The target was the sporulation initiation phosphotransferase B C-terminal domain-containing protein from Jeotgalibacillus.

Target sequence: MKEKIGALDLLQHSRHDWMNRLQIIKGNLELANVERAREVIEEIVIEMRQEAQLSALGVPHLSEWLLTYNWVRRARLMVKFEVLTDGRLPIEMDPTLYEWLKGVVDKLEQSVCDGVDNELYFIMEIDQEQSAFHVTIEYEGGELKDSPKNWLKDINCKRVEPALTWYGSTSTQFAVKASFELFPVSR

Starting minibinder: SDALSRSLLDQILDIFAELNGDDDDGTAAYFEARSAIRNPDSEDRVERLRERVAAVEQMAREAAQ

Folding the sequences together gives this model.
Amino acid sequence: MKEKIGALDLLQHSRHDWMNRLQIIKGNLELANVERAREVIEEIVIEMRQEAQLSALGVPHLSEWLLTYNWVRRARLMVKFEVLTDGRLPIEMDPTLYEWLKGVVDKLEQSVCDGVDNELYFIMEIDQEQSAFHVTIEYEGGELKDSPKNWLKDINCKRVEPALTWYGSTSTQFAVKASFELFPVSR
Amino acid sequence: SDALSRSLLDQILDIFAELNGDDDDGTAAYFEARSAIRNPDSEDRVERLRERVAAVEQMAREAAQ
């Protein structure tokens, strides 16, 4: 009967994640592997900074979805993100970004294979000079059933299509930058 | 980490990718460069980046001829 992630469920996931992280640190210290324990701590710090930068973008629906994607179920795809710049986006961009990026993930989930590590990165950057938001999408994993060049154009065509700059595409890897115009502030 | 920010390294990678082409060899080169940016395993990360910048400059000169 649970169809949504509630506040209690989020707290339980967070507690479980912290308990696992602490056990890994403690276990390495018990084995006198101090260098590995430090590495785990540094990984946690980096992860927390990325989460804070994502939350500060001012796009709550997108942010909540990205922060919880890997918690909802075991997906055939691991979704990661990086935020390269500080700053806030207009809140009006939230639905467009969420729908488009979710559309990418939904299509990719249909295209990936089981039994291999499939990884997707969203690398996000506010470009003040061009008044644009760039999302570089990077995939590495098993062979894709369908080329992303074939289906990426069809995502969310009812709203706004970002400009696409392809960096490369093979059966197991692709990289493309999606560029969204910043919404004009009210005039 | 060092004086170079991730944003600057990504900008350099973007230039590299646009000049390198998107065929199979170019795609592999892109992900090798991305891996180097994410996983510096020594203090020579700046030197490796300098080498990649030089390679991009040479490719641009050859394309302009």

All structures and binding effects here were computed rather than measured, so experiments might show otherwise.

Step 1 made R34->I and R52->V in the binder. R34, in helix 2, had formed a salt bridge with target E138, while R52, in helix 3, had no stable contact with the target. Predicted binding went down, and the start remained the running best. The variant could not be placed reliably on the target. Isoleucine cannot pair with a carboxylate, so the lost bridge was the likelier cause.

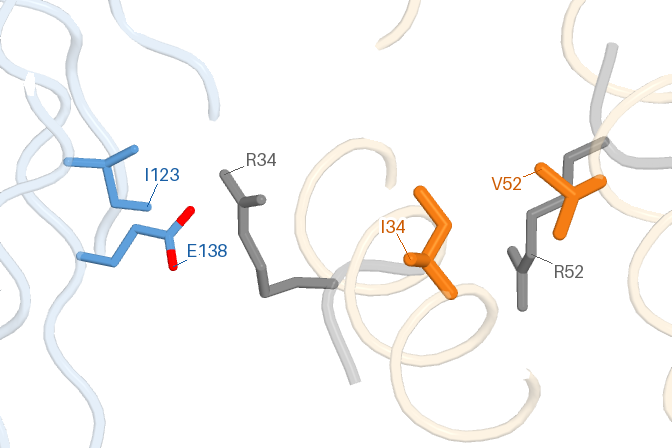
R34->I and R52->V overlaid on the earlier pose, with old side chains gray, new ones orange and target I123 and E138 blue. Here and below, any dashes link polar atoms that lie close in one sampled model; the discussion ignores those that don't recur across predictions.

Step 2 tried R34->Q, again at the partner of target E138, with N39->D at a loop position lacking steady target contact. The pair rendered the binder less potent in prediction and was dropped. No dependable bound position emerged. Glutamine can hydrogen bond but is neutral, which suggested that position 34 needed a positive charge as well as polarity.

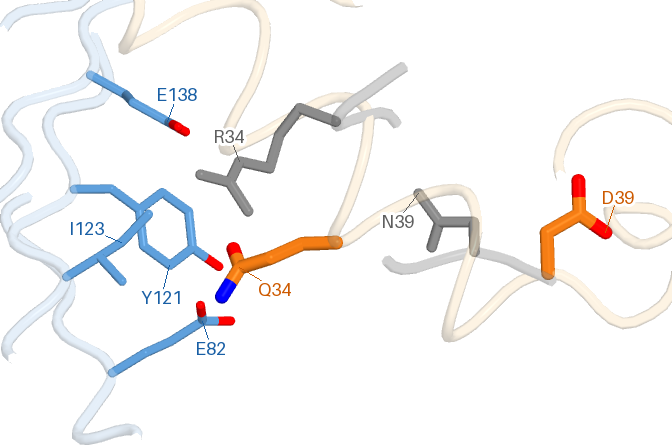
R34->Q and N39->D overlaid on the earlier pose, with target E82, Y121, I123 and E138.

Step 3 combined E18->D and F31->G. Binder E18, in helix 1, had grazed target Y167, whereas F31, in helix 2, had covered target strand residues E138 to E140 and Q173 to A175. The pair was modelled as unfavorable for binding and was set aside. Its contacts were uncertain, but removing the whole ring probably left that patch uncovered, and glycine also tends to destabilize helices.

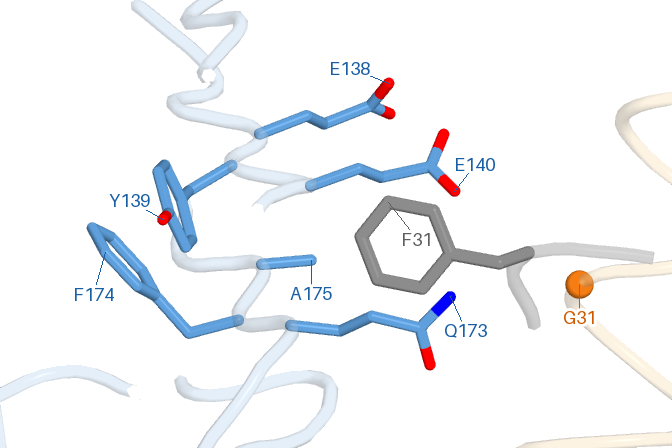
F31->G overlaid on the earlier pose, with target E138 to E140 and Q173 to A175.

Step 4 made A28->S and R38->K in helix 2. A28 had brushed target Q173, and R38 had formed salt bridges with target E82 and E138 while resting on Y121. The model expected binding to fall, so the start was retained. The variant's placement was unclear. Lysine kept the charge, but may have lacked the reach and broad guanidinium group needed to span both glutamates.

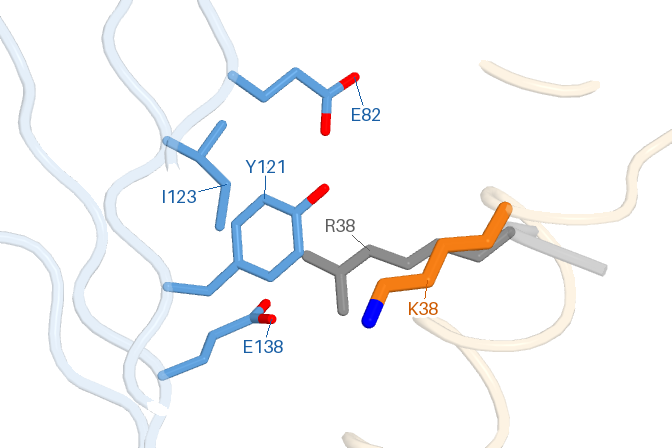
R38->K with target E82, Y121, I123 and E138.

Step 5 introduced F16->L and D22->Q. F16, in helix 1, had made no lasting target contact, and D22, in the following loop, had formed a salt bridge with target K149. In the modelled complex, the variant bound far more favorably than the running best and replaced it. L16 lay against target Y167, while Q22 only skimmed target K149. Binder L13 also gained contact with target Y167, binder D24 met target T170, and binder N20 formed a backbone hydrogen bond with target K149. Binder R6, D10 and F31 lost their respective contacts with target E82, L84 and Y139. Leucine may have let helix 1 settle around the target tyrosine, although neither mutation was tested alone.

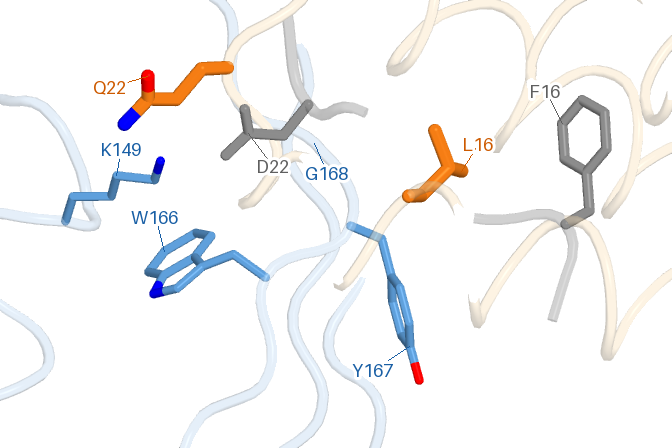
F16->L and D22->Q with target K149, W166, Y167 and G168.

Step 6 paired L16->V with F31->Y. L16 had rested on target Y167, and F31 on target E138, E140 and Q173 to A175. Predicted binding after these mutations was sharply reduced, and neither was kept. No reliable complex was obtained. Valine may have been too short to reach the target tyrosine, or the added hydroxyl at position 31 may have fitted poorly against the strands.

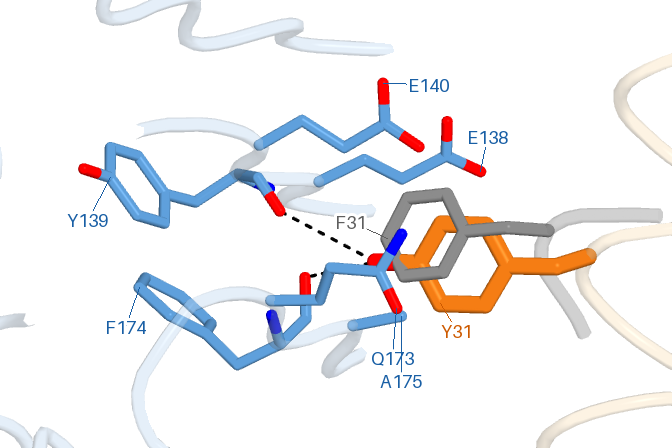
F31->Y with target E138 to E140 and Q173 to A175.

Step 7 made the loop mutations G21->P and N39->D. G21 had shared a backbone-to-backbone hydrogen bond with target S169, and N39 had no regular target partner. Predicted binding went up, and both mutations were carried forward. P21 kept the hydrogen bond and added packing against target Y167 and G168, while D39 stayed out of the interface. Binder N20 exchanged its backbone hydrogen bond to target K149 for a side-chain one, and binder D24 lost its packing on target T170. Proline plausibly helped by adding nonpolar surface and stiffening the loop, though its effect was not isolated.

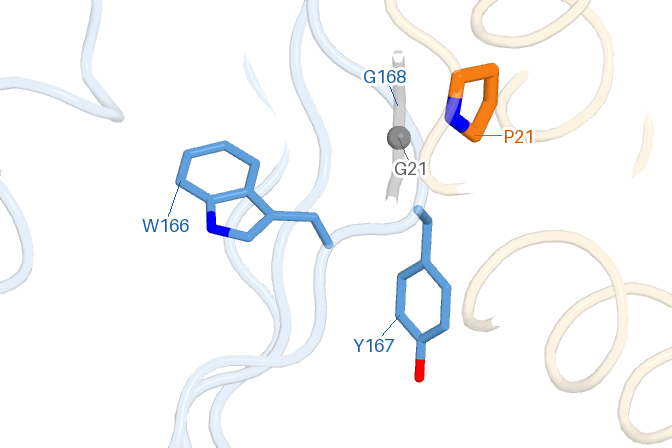
G21->P with target W166, Y167 and G168.

Step 8 tested L16->E and Q22->M. L16 had leaned on target Y167, and Q22 had made glancing contact with target K149, S169 and T170. The mutations rendered the binder much less potent in the model and were discarded. The new contacts could not be established. A charged glutamate in place of a nonpolar packing residue seemed the likelier problem, but methionine could have contributed.

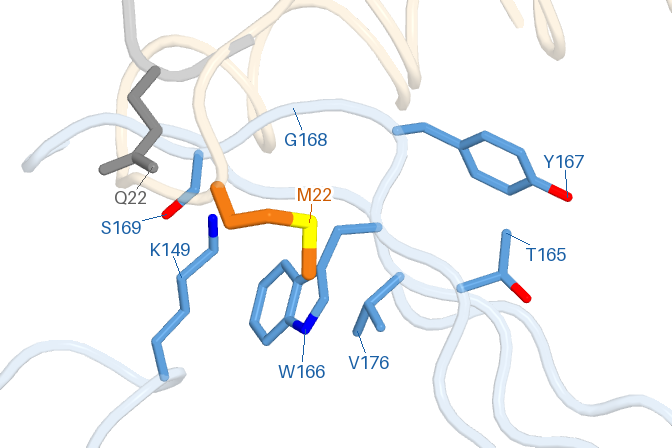
Q22->M overlaid on the earlier pose, with target K149, T165 to S169 and V176.

Step 9 made T27->H and Y30->W in helix 2. T27 had nestled against target G168, T170 and Q173 and hydrogen bonded to the backbone of target S169. Y30 had lain against target E138, Y167 and A175, with a hydrogen bond to E138. The pair was computed to be strongly unfavorable, and the running best stood. The binder had no well-defined position. Both replacements were bulkier and moved the polar groups, so crowding and lost hydrogen bonds were plausible causes.

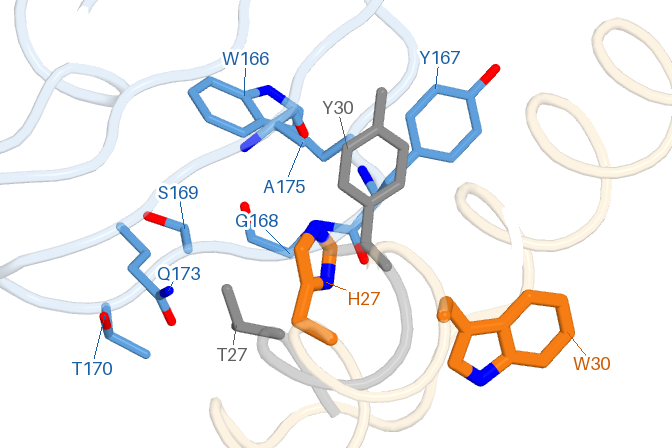
T27->H and Y30->W overlaid on the earlier pose, with target W166 to T170, Q173 and A175.

Step 10 combined L16->I and Y30->I. Both original residues had pressed on target Y167, and Y30 had also engaged target E138 and A175. The model expected binding to fall steeply, so neither mutation was adopted. The bound arrangement was unresolved. At position 30, isoleucine offered neither ring nor hydroxyl, and at position 16 its branching near the backbone may have fitted poorly, as valine's might have.

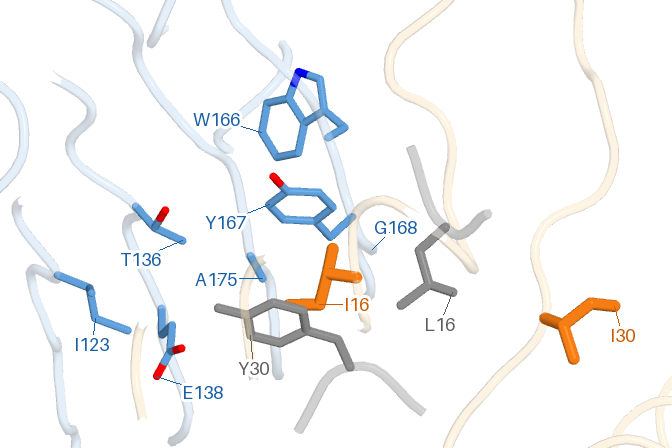
L16->I and Y30->I overlaid on the earlier pose, with target residues including E138, Y167 and A175.

Step 11 introduced D23->Q and F31->I. Loop residue D23 had lightly touched target S169 and T170, while F31 had sat on target E138, E140 and Q173 to A175. In the modelled complex, this variant bound far less favorably than the running best and was dropped. Its contacts could not be trusted. The result suggested that hydrophobicity alone could not replace a flat ring at position 31, though the loop mutation may also have mattered.

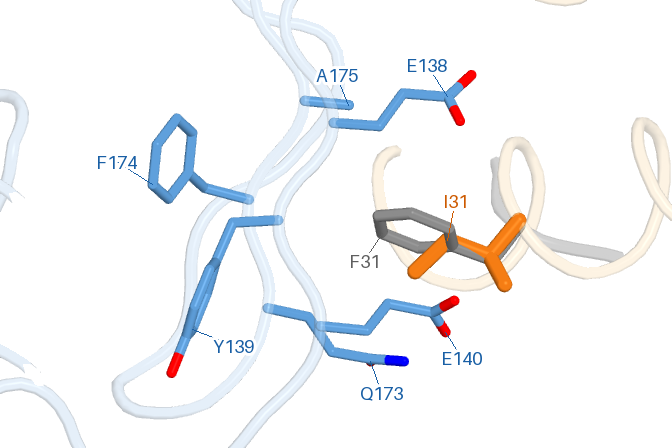
F31->I overlaid on the earlier pose, with target E138 to E140 and Q173 to A175.

Step 12 paired R6->I with T27->Q. R6, in helix 1, had only grazed target L84, whereas T27 had bonded to the target S169 backbone amid G168, T170 and Q173. Predicted binding afterwards was greatly reduced, leaving the running best unchanged. No clear binding geometry emerged. Like histidine, glutamine may have been too large for a site that suited threonine's short, hydroxyl-bearing side chain.

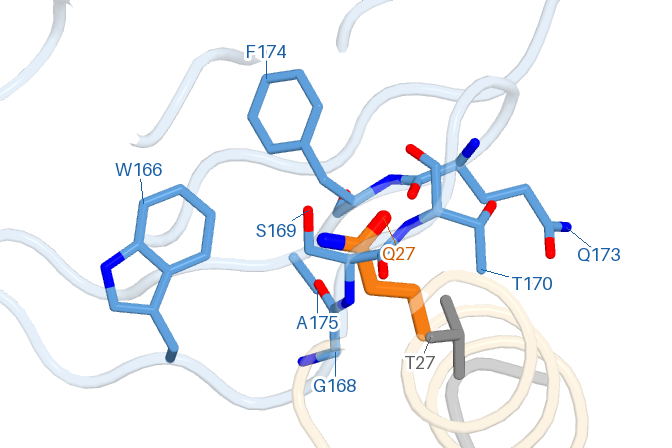
T27->Q overlaid on the earlier pose, with target residues including G168, S169, T170 and Q173.

Step 13 made N20->D and V53->L. Loop residue N20 had hydrogen bonded to target K149, and V53, in helix 3, had no persistent target contact. Predicted binding went up, and the variant became the running best. D20 formed a salt bridge with target K149, while L53 remained outside the interface. Aspartate added a complementary charge with little change in shape, which probably explained the gain, although an indirect effect of L53 could not be excluded.

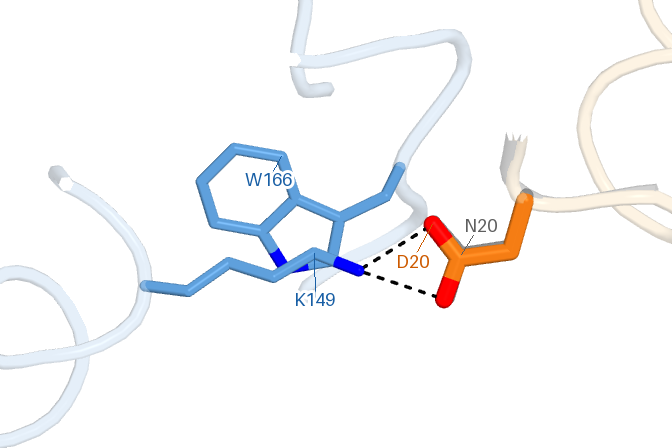
N20->D with target K149 and W166.

Step 14 tried P21->R and F31->L. P21 had lain against target Y167 and G168 and bonded to the S169 backbone, and F31 had covered target E138, E140 and Q173 to A175. The pair was predicted to render the binder far less potent and was not kept. The variant could not be positioned with confidence. Arginine may have loosened the loop, and leucine may have covered the strands less well than an aromatic ring.

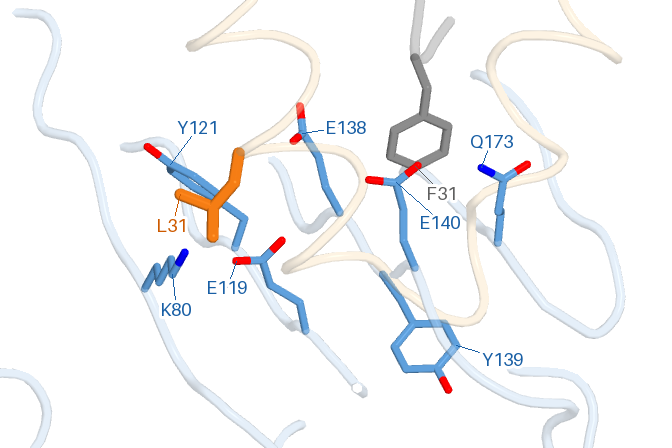
F31->L overlaid on the earlier pose, with target residues including Y121, E138, E140 and Q173.

Step 15 combined A28->G and Y30->F. A28 had just reached target Q173, and Y30 had hydrogen bonded to target E138 while packing against it, Y167 and A175. The pair was modelled as highly unfavorable, and the running best was retained. The new interface was uncertain. Phenylalanine lacked the hydroxyl for that hydrogen bond, and glycine may have weakened helix 2, so either could have been responsible.

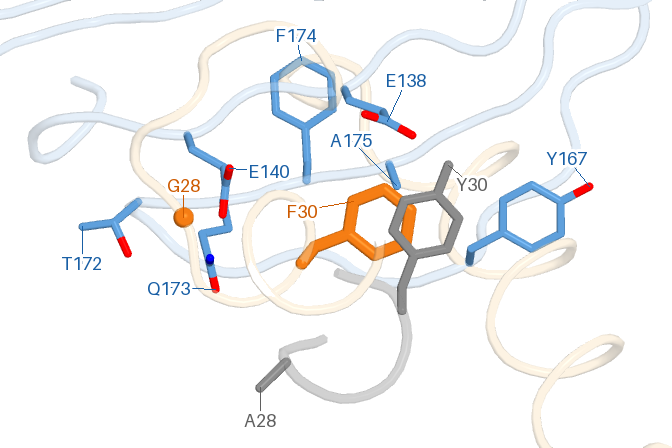
A28->G and Y30->F overlaid on the earlier pose, with target residues including E138, Y167, Q173 and A175.

The best design overall came from step 13 and carried F16->L, N20->D, G21->P, D22->Q, N39->D and V53->L. It was predicted to bind far better than the start, with a confidently modelled interface.

Final sequence: SDALSRSLLDQILDILAELDPQDDDGTAAYFEARSAIRDPDSEDRVERLRERLAAVEQMAREAAQ

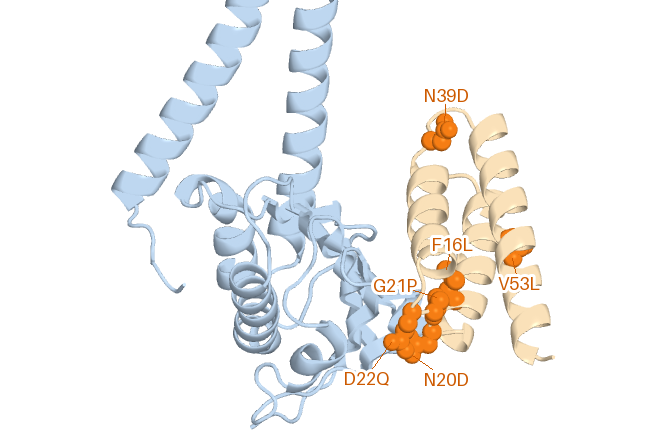
The final complex, with the target pale blue, the binder pale orange and side chains that differ from the start as orange spheres.

The predictions favored a binder that covered the target's strands with closely fitting side chains and paired with the charges around them. Target Y167 was best served by nonpolar binder residues L13, L16 and A17 in helix 1 and P21 in the loop, with an acidic D20 nearby to meet target K149. In binder helix 2, the preferred residues were a small hydroxyl-bearing T27 for the target S169 backbone, Y30 for packing and a hydrogen bond to target E138, and the plain aromatic ring of F31 across the strands. Binder R34 and R38 supplied positive charge for target E138, with R38 also reaching target E82.

The predictions disfavored variants with beta-branched or acidic residues at binder position 16, arginine at 21, larger residues at 27, or any tested replacement of Y30, F31, R34 or R38, even a conservative one. Because the mutations came in pairs, these preferences for single positions remained inferences.